Designing a minibinder for a PDZ domain of NHE-RF3

The target was a PDZ domain of human Na(+)/H(+) exchange regulatory cofactor NHE-RF3.

Target sequence: ECKLSKQEGQNYGFFLRIEKDTEGHLVRVVEKCSPAEKAGLQDGDRVLRINGVFVDKEEHMQVVDLVRKSGNSVTLLVLDGD

Starting binder, 81 residues: SPQEEYENRTRRTFLLTAVEVVRDFKKKHPGVKRTEKIVVMFYYMILDRARKKGVLSERQLEFVRENYDEAMEQLSFFSLL

Predicted starting complex, target first:
Amino acid sequence: ECKLSKQEGQNYGFFLRIEKDTEGHLVRVVEKCSPAEKAGLQDGDRVLRINGVFVDKEEHMQVVDLVRKSGNSVTLLVLDGD
Amino acid sequence: SPQEEYENRTRRTFLLTAVEVVRDFKKKHPGVKRTEKIVVMFYYMILDRARKKGVLSERQLEFVRENYDEAMEQLSFFSLL
Repeated sequence: ECKLSKQEGQNYGFFLRIEKDTEGHLVRVVEKCSPAEKAGLQDGDRVLRINGVFVDKEEHMQVVDLVRKSGNSVTLLVLDGD
Repeated sequence: SPQEEYENRTRRTFLLTAVEVVRDFKKKHPGVKRTEKIVVMFYYMILDRARKKGVLSERQLEFVRENYDEAMEQLSFFSLL
């Protein structure tokens, strides 16, 4: 479980993506010194839950909206991509 | 295969350039929704930036153009958070 906190107007510093040959919502491009990196997010992590809500089967923009609606903090349950 | 590696390197460089373009665009235009027209705009901005920076050769740029539908799909499901 990764708990991300950021300042107002800041991004968490990761990209969320759906890829053709891989299931789920993937974390990609985790920026150095970002809130995402500090919380332990890694490239290839699969997001399963946002603030306890299961999102693995939700549409991309629904998942994006859930993260954005969480304000300046969000808790992600991820599955390690390895 | 050398051809698959060439293609994968090109895709990766396109993606990394896309990261730069999307990040810069959101900084300048934080309220703009990602419409189909905006995604097409990102596509051309990414190609232009990659050419100007020299990170993609003219042959690699042609490969991306030949695979337009793939590129558009990739840009549609890619969000900075």

All structures were computer models of the two proteins together, and all binding outcomes were predicted from them rather than measured.

The first variant made the change S79→L in the binder's C-terminal strand. The starting design had no reliable placement on the target, so the serine had no assignable contacts. The change was predicted to be harmless but no help. The binder's position remained uncertain with leucine, and the starting sequence stayed as the working design.

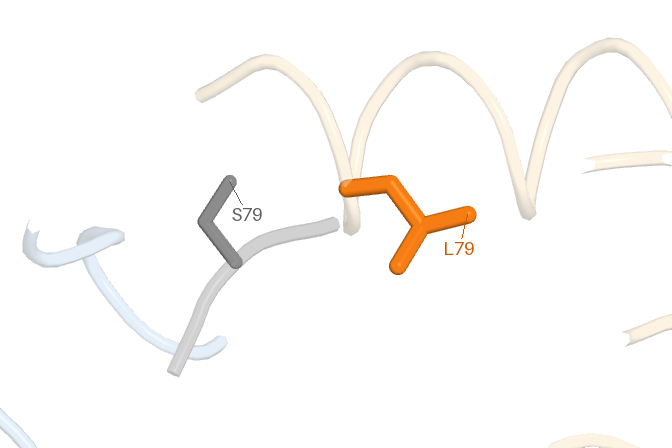
S79→L, with the old binder overlaid on the new pose, the old side chain gray and the new one orange; target residues, blue in close-ups, are too distant to appear here. In every panel, a dashed line is a polar contact in that particular model; some don't hold up in repeat predictions, and the text doesn't count them.

The neighbouring change, L80→Y, likewise replaced a residue without defined contacts. This variant ranked better and became the working design. The binder now had a well-defined position, with Y80 lying against target N11, G13, F15 and E31. Its side chain hydrogen-bonded to target E31 and its backbone to target R68. Tyrosine probably suited this mixed surface by offering both an aromatic ring and a polar tip.

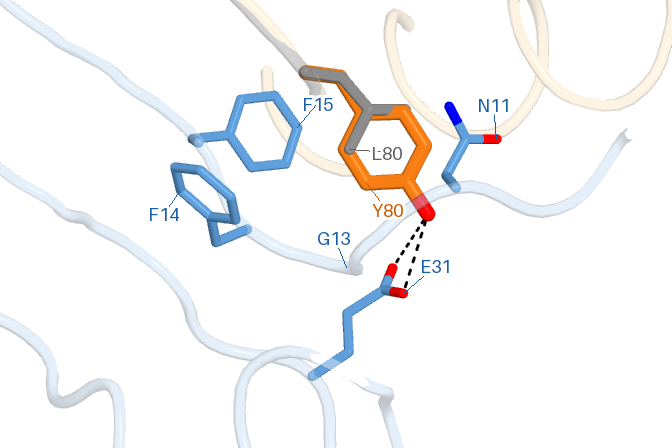
L80→Y with target N11, G13, F14, F15 and E31.

R34→L replaced a binder loop arginine that only grazed target H60. It was predicted to be harmful, and the binder could no longer be placed reliably. So faint an original contact did not explain the loss.

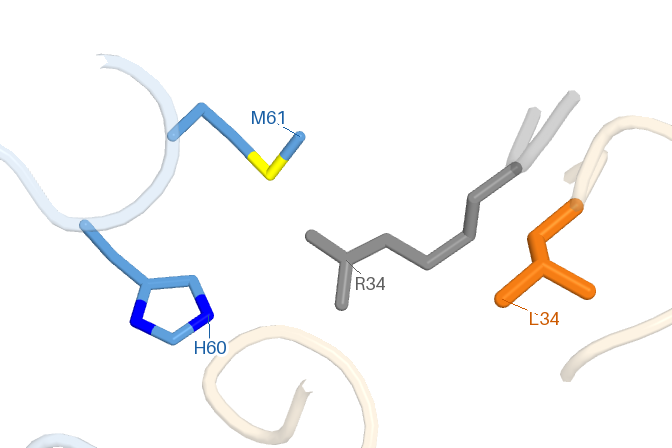
R34→L with target H60 and M61.

Y80→T exchanged the tyrosine contacting target N11, G13, F15 and E31 for a small, branched residue. The variant ranked far worse and had no dependable binding position. Threonine also has a hydroxyl, but was presumably too short to reach E31 or cover the same surface.

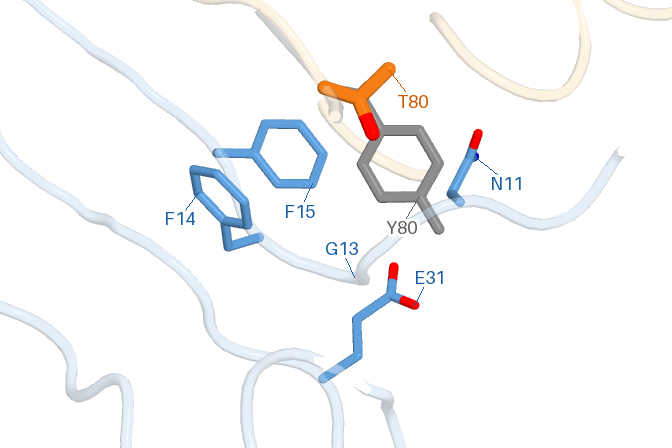
Y80→T with target N11, G13, F14, F15 and E31.

R34→N, F77→N and F78→I came together. Binder R34 had brushed target H60, F77 had rested on target I18 and H60, and F78 had lain against target F15 and R17. The set was predicted to be tolerated, without gain, and was not kept. N34 had no lasting contact, N77 retained only the backbone hydrogen bond to I18, and I78 kept both partners. Elsewhere, binder R23, K27 and Q74 gained interactions with target F15, E31 and R17, respectively, while Y80 lost its bond to target R68. Gains and losses may have cancelled.

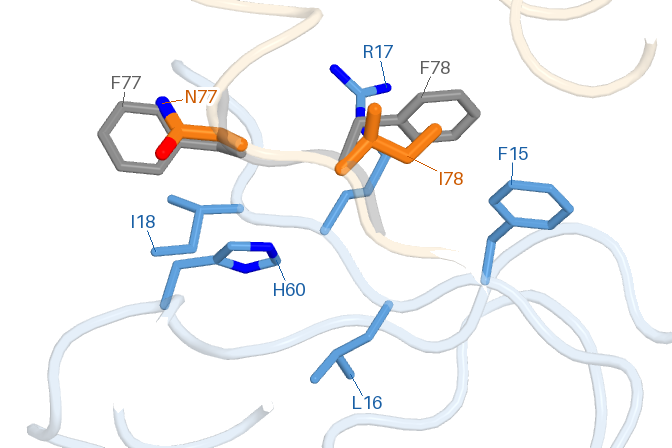
F77→N and F78→I with target F15, L16, R17, I18 and H60.

S79→M lengthened a residue that paired through its backbone with target L16, hydrogen-bonded to target H60 and touched target V64. The modelled interface deteriorated, leaving the binder's placement uncertain. Methionine probably both sacrificed the hydroxyl's bond and crowded a site suited to a small residue.

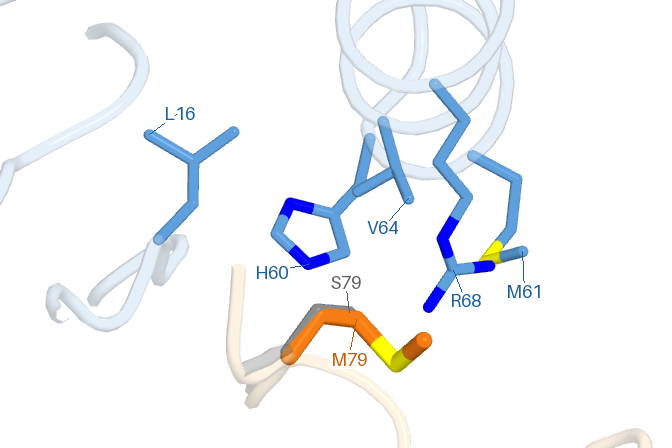
S79→M with target L16, H60, M61, V64 and R68.

Another variant combined R34→L, S79→A and Y80→L. The arginine had been near target H60, while the serine and tyrosine had hydrogen-bonded to target H60 and E31, respectively. The combination was predicted to be highly damaging, and no trustworthy arrangement emerged. Removing both hydroxyls was a plausible cause, although R34→L had also been unfavourable alone.

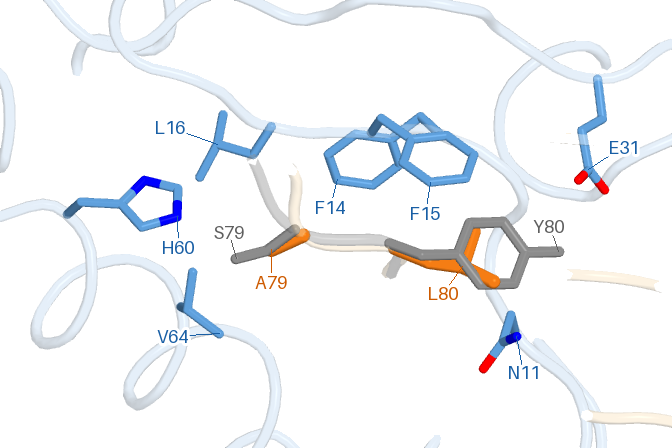
S79→A and Y80→L with target N11, F15, L16, E31, H60 and V64.

Q74→W and S79→Q altered a glutamine in the binder's fourth helix, barely in reach of target R17, and the serine beside target L16, H60 and V64. The pair ranked worse. The model was too uncertain to give new contacts; losing the serine may have mattered, but its effect could not be separated from the tryptophan's.

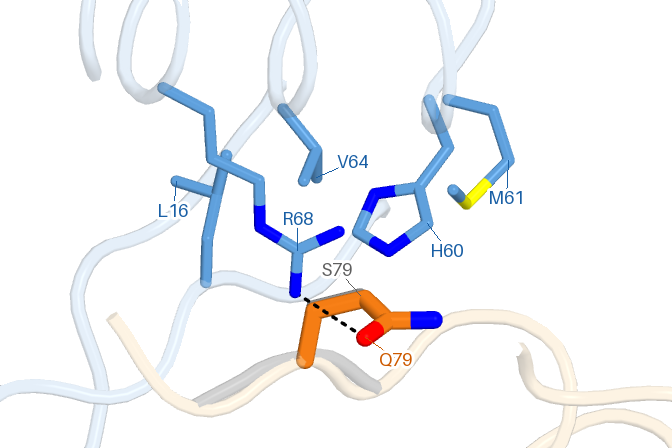
S79→Q with target L16, H60, M61, V64 and R68.

K27→E, in the binder's first helix, was paired with Y80→L. Both old residues had met target E31, the lysine faintly and the tyrosine through a hydrogen bond. The changes were predicted to destabilize the complex, and the binder lost its defined position. Besides the missing tyrosine, repulsion between the new glutamate and E31 may have contributed.

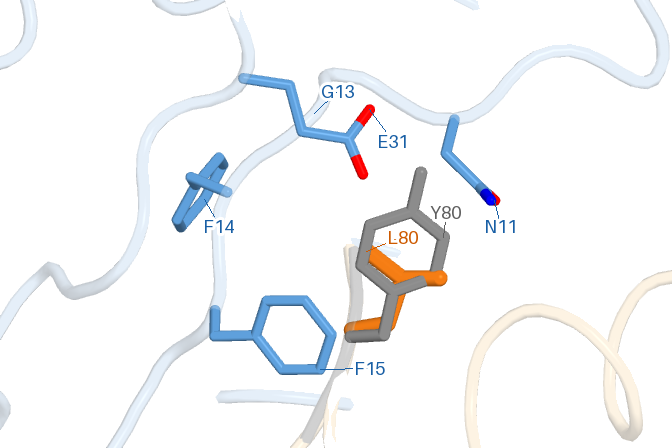
Y80→L with target N11, G13, F14, F15 and E31.

L15→F and F77→N changed a first-helix leucine touching target R17 and a fourth-helix phenylalanine touching target I18 and H60. The modelled interface improved, and both changes entered the working design. Binder F15 reached target V29 as well as R17, while N77 kept both partners and the backbone bond to I18. The larger ring at position 15 may have covered more of the target's sheet, though neither change was tested alone.

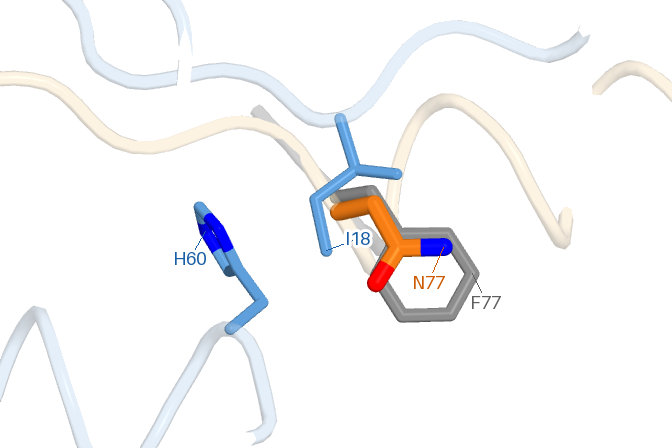
F77→N with target I18 and H60.

N77→F, Y80→L and L81→V followed. N77 had contacted target I18 and H60, and Y80 target N11, G13, F15 and E31. The terminal L81 had nestled among target F14, L16, V67 and R68, with backbone bonds to target Y12 and F14. This variant ranked worse. F77 preserved its position's contacts, but L80 lost G13 and E31, V81 lost R68, and the salt bridge from binder R23 to target E31 disappeared. The smaller residues at the tail probably filled their sites less completely.

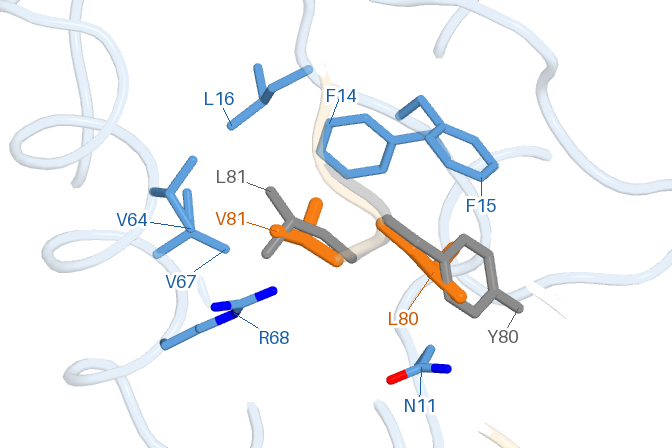
Y80→L and L81→V with target N11, F14, F15, L16, V67 and R68.

Y80→L was then made alone, replacing the ring that spanned target N11, G13, F15 and E31. It was predicted to be damaging. Leucine touched only N11 and F15, and its neighbours loosened too: binder F78 lost target R17, and S79 lost target V64. This isolated the preference for tyrosine and suggested that it helped seat the whole strand.

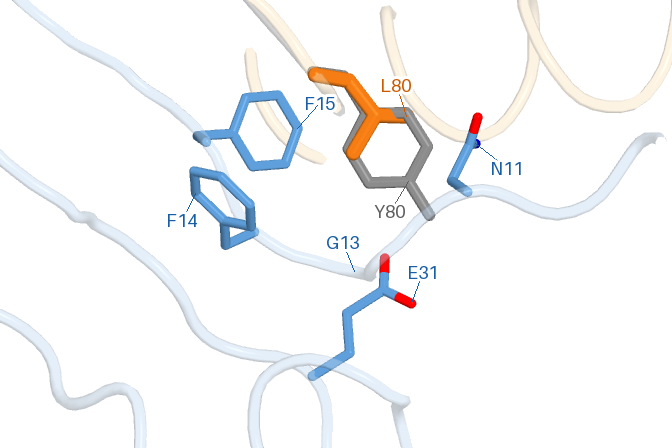
Y80→L with target N11, G13, F14, F15 and E31.

The next variant carried V19→A, K27→R and F78→I. Binder V19 had touched target F15 and V29, K27 had skimmed target N11 and E31, and F78 had contacted target F15, R17 and H60. The ranking hardly moved, so the working design stood. A19 and I78 each retained only target F15, while R27 formed a salt bridge with E31 and binder K26 met target R68. The added charge pairing may have offset the reduced packing.

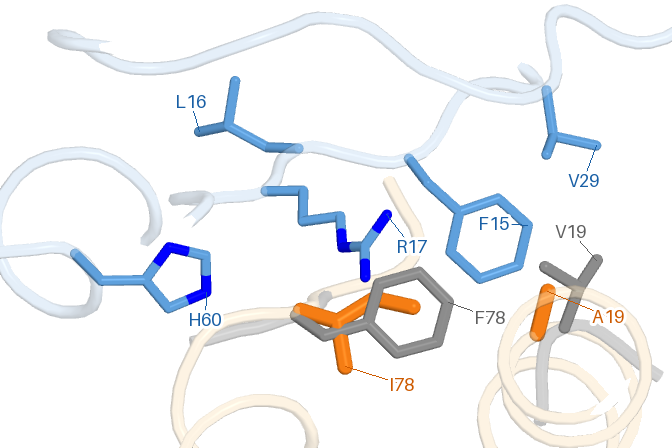
V19→A and F78→I with target F15, L16, R17, V29 and H60.

R34→L and N77→F replaced the loop arginine at the fringe of target H60 and M61 and the asparagine against target I18 and H60. Together they were predicted to be harmful. L34 found no stable partner, F77 kept the asparagine's contacts, and binder L81 lost target R68. These modest differences did not reveal which change was responsible.

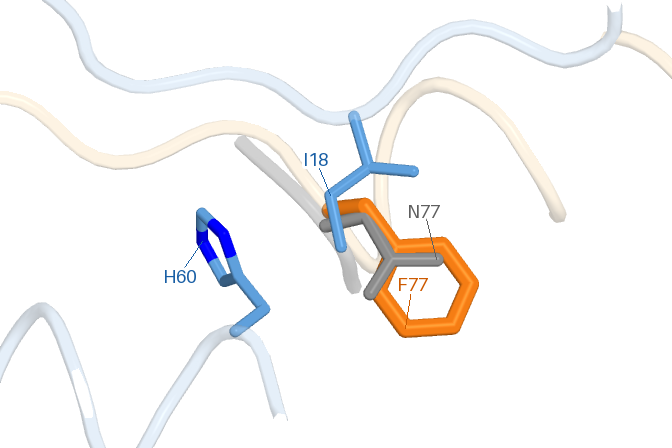
N77→F with target I18 and H60.

V22→F, K27→Y and S79→F introduced aromatic rings. Binder V22 had leaned on target F15, K27 had grazed target N11 and E31, and S79 had contacted target L16, H60 and V64. The modelled interface deteriorated sharply. F22 still met target F15, whereas Y27 had no persistent contact. F79 kept the backbone pairing and pressed against target H60, M61 and V64, but lacked serine's hydrogen bond, and binder N77 stopped packing against target I18. Bulk at position 79 may have displaced the strand, even while that residue touched more of the target.

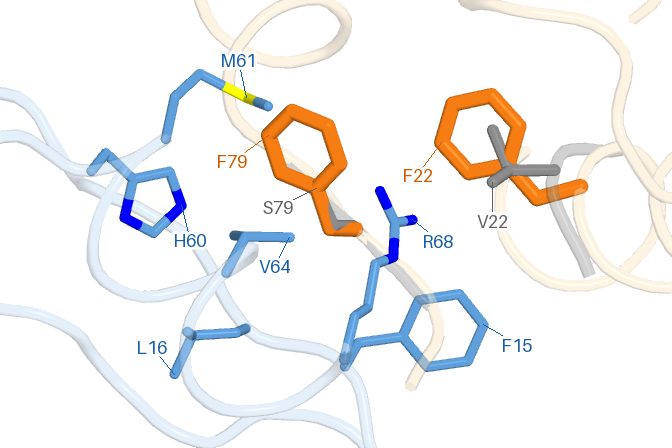
V22→F and S79→F with target F15, L16, H60, M61, V64 and R68.

Q74→E, S79→Q and Y80→N changed residues that had hydrogen-bonded to target R17, H60 and E31, respectively. The variant ranked worse. E74 formed a salt bridge with R17, and Q79 bonded to target R68 instead of H60, but N80 packed against target F15 alone. The new polar interactions apparently could not make up for what serine and tyrosine had supplied.

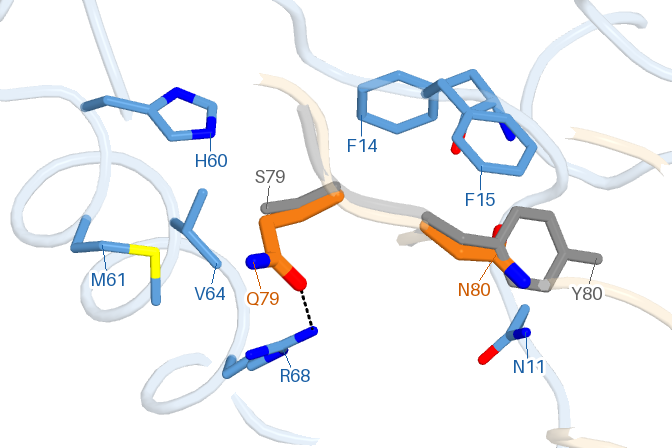
S79→Q and Y80→N with target N11, F15, H60, M61, V64 and R68.

R34→L was next combined with L81→M. The arginine had lightly touched target H60 and M61, and the terminal leucine had occupied the pocket of target F14, L16, V67 and R68. The pair was predicted to be advantageous and was carried forward. L34 now rested on target M61, while M81 kept the leucine's contacts and added target V64. The longer, flexible methionine may have filled the pocket better. The earlier setbacks with R34→L were consistent with that reading, but L81→M was never isolated.

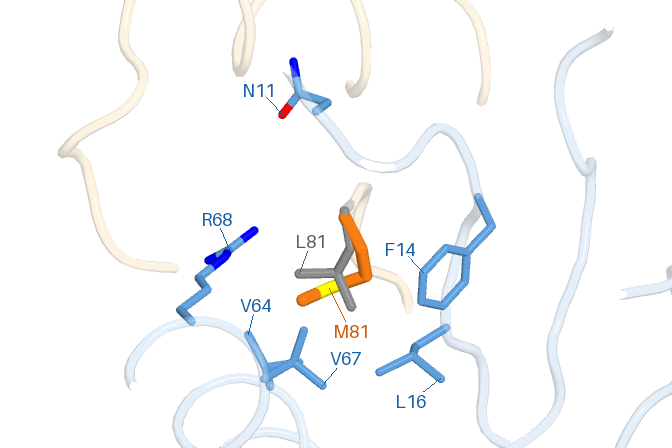
L81→M with target N11, F14, L16, V64, V67 and R68.

K27→N, K33→R and F78→L were made together. Binder K27 had just reached target N11, loop residue K33 had no regular partner, and F78 had covered target F15 and R17, with a backbone bond to target H60. The changes were predicted to stabilize the complex and joined the working design. Binder N27 and K26 both hydrogen-bonded to N11, and R33 lay against target M61 while forming a salt bridge with target D65. L78 kept the packing but lost the H60 bond, and Y80 gained target F14. New polar contacts around the groove were a plausible source of the shared benefit.

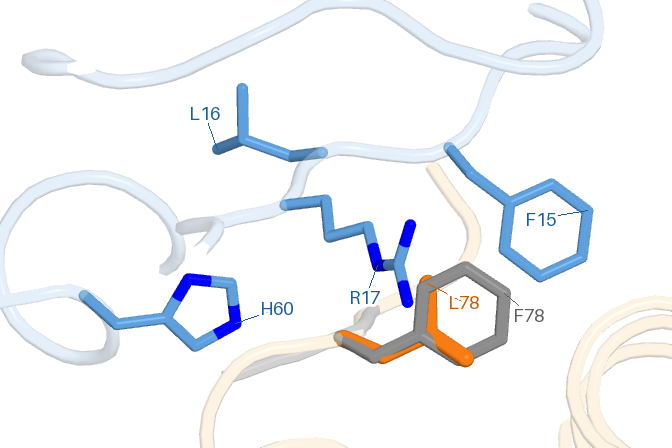
F78→L with target F15, L16, R17 and H60.

N77→S and L78→V shortened the asparagine against target I18 and H60 and the leucine against target F15 and R17. This variant ranked worse and was dropped. S77 traded packing on I18 for another hydrogen bond to its backbone, and V78 lost target F15 while gaining a backbone bond to H60. Among other shifts, binder R33 lost target M61 and Y80 lost target F14. The extra hydrogen bonds seemingly did not compensate for thinner packing along the groove.

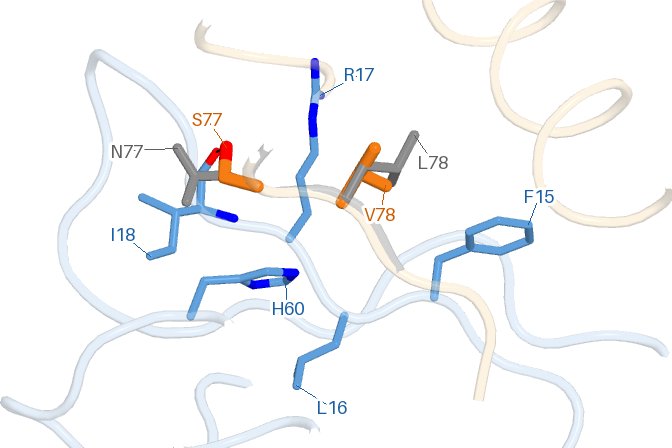
N77→S and L78→V with target F15, L16, R17, I18 and H60.

The best design overall carried L15→F, K27→N, K33→R, R34→L, F77→N, F78→L, L80→Y and L81→M. It ranked far better than the start, and its interface was predicted with confidence.

Final sequence: SPQEEYENRTRRTFFLTAVEVVRDFKNKHPGVRLTEKIVVMFYYMILDRARKKGVLSERQLEFVRENYDEAMEQLSNLSYM

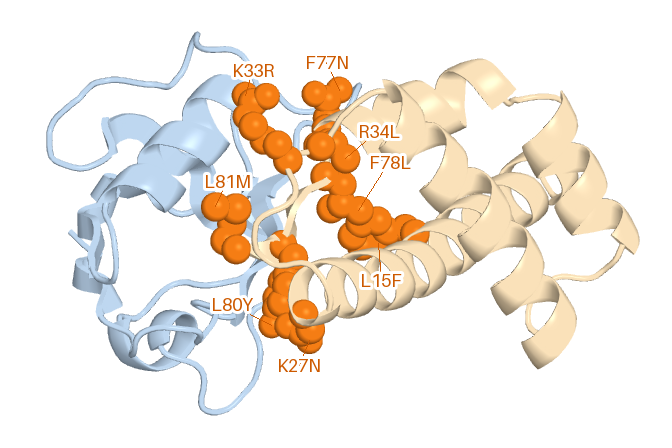
The final complex, with the target pale blue, the binder pale orange and side chains that differ from the start as orange spheres.

The predictions favoured a binder whose C-terminal residues, 77 to 81, ran along the target's groove and paired with the backbone of target Y12, G13, F14, L16 and I18. The clearest preference was for tyrosine at binder position 80, covering target F15 and bonding to target E31. Position 79 favoured a small serine able to bond to target H60. The best combinations also had methionine at 81 in the hydrophobic pocket, leucine at 78 across target F15 and R17, and asparagine at 77, although each arrived with other changes.

Around that strand, the models favoured hydrophobic residues at binder positions 15, 19 and 22 over the target's sheet, polar residues facing target N11 and E31, and a loop arginine near target D65. They disfavoured replacing Y80 with leucine or a small polar residue, enlarging S79 once the strand was seated, and the combinations that put valine at 78 or 81. Extra contacts elsewhere did not rescue the predicted binding of variants that gave up the serine and tyrosine pair.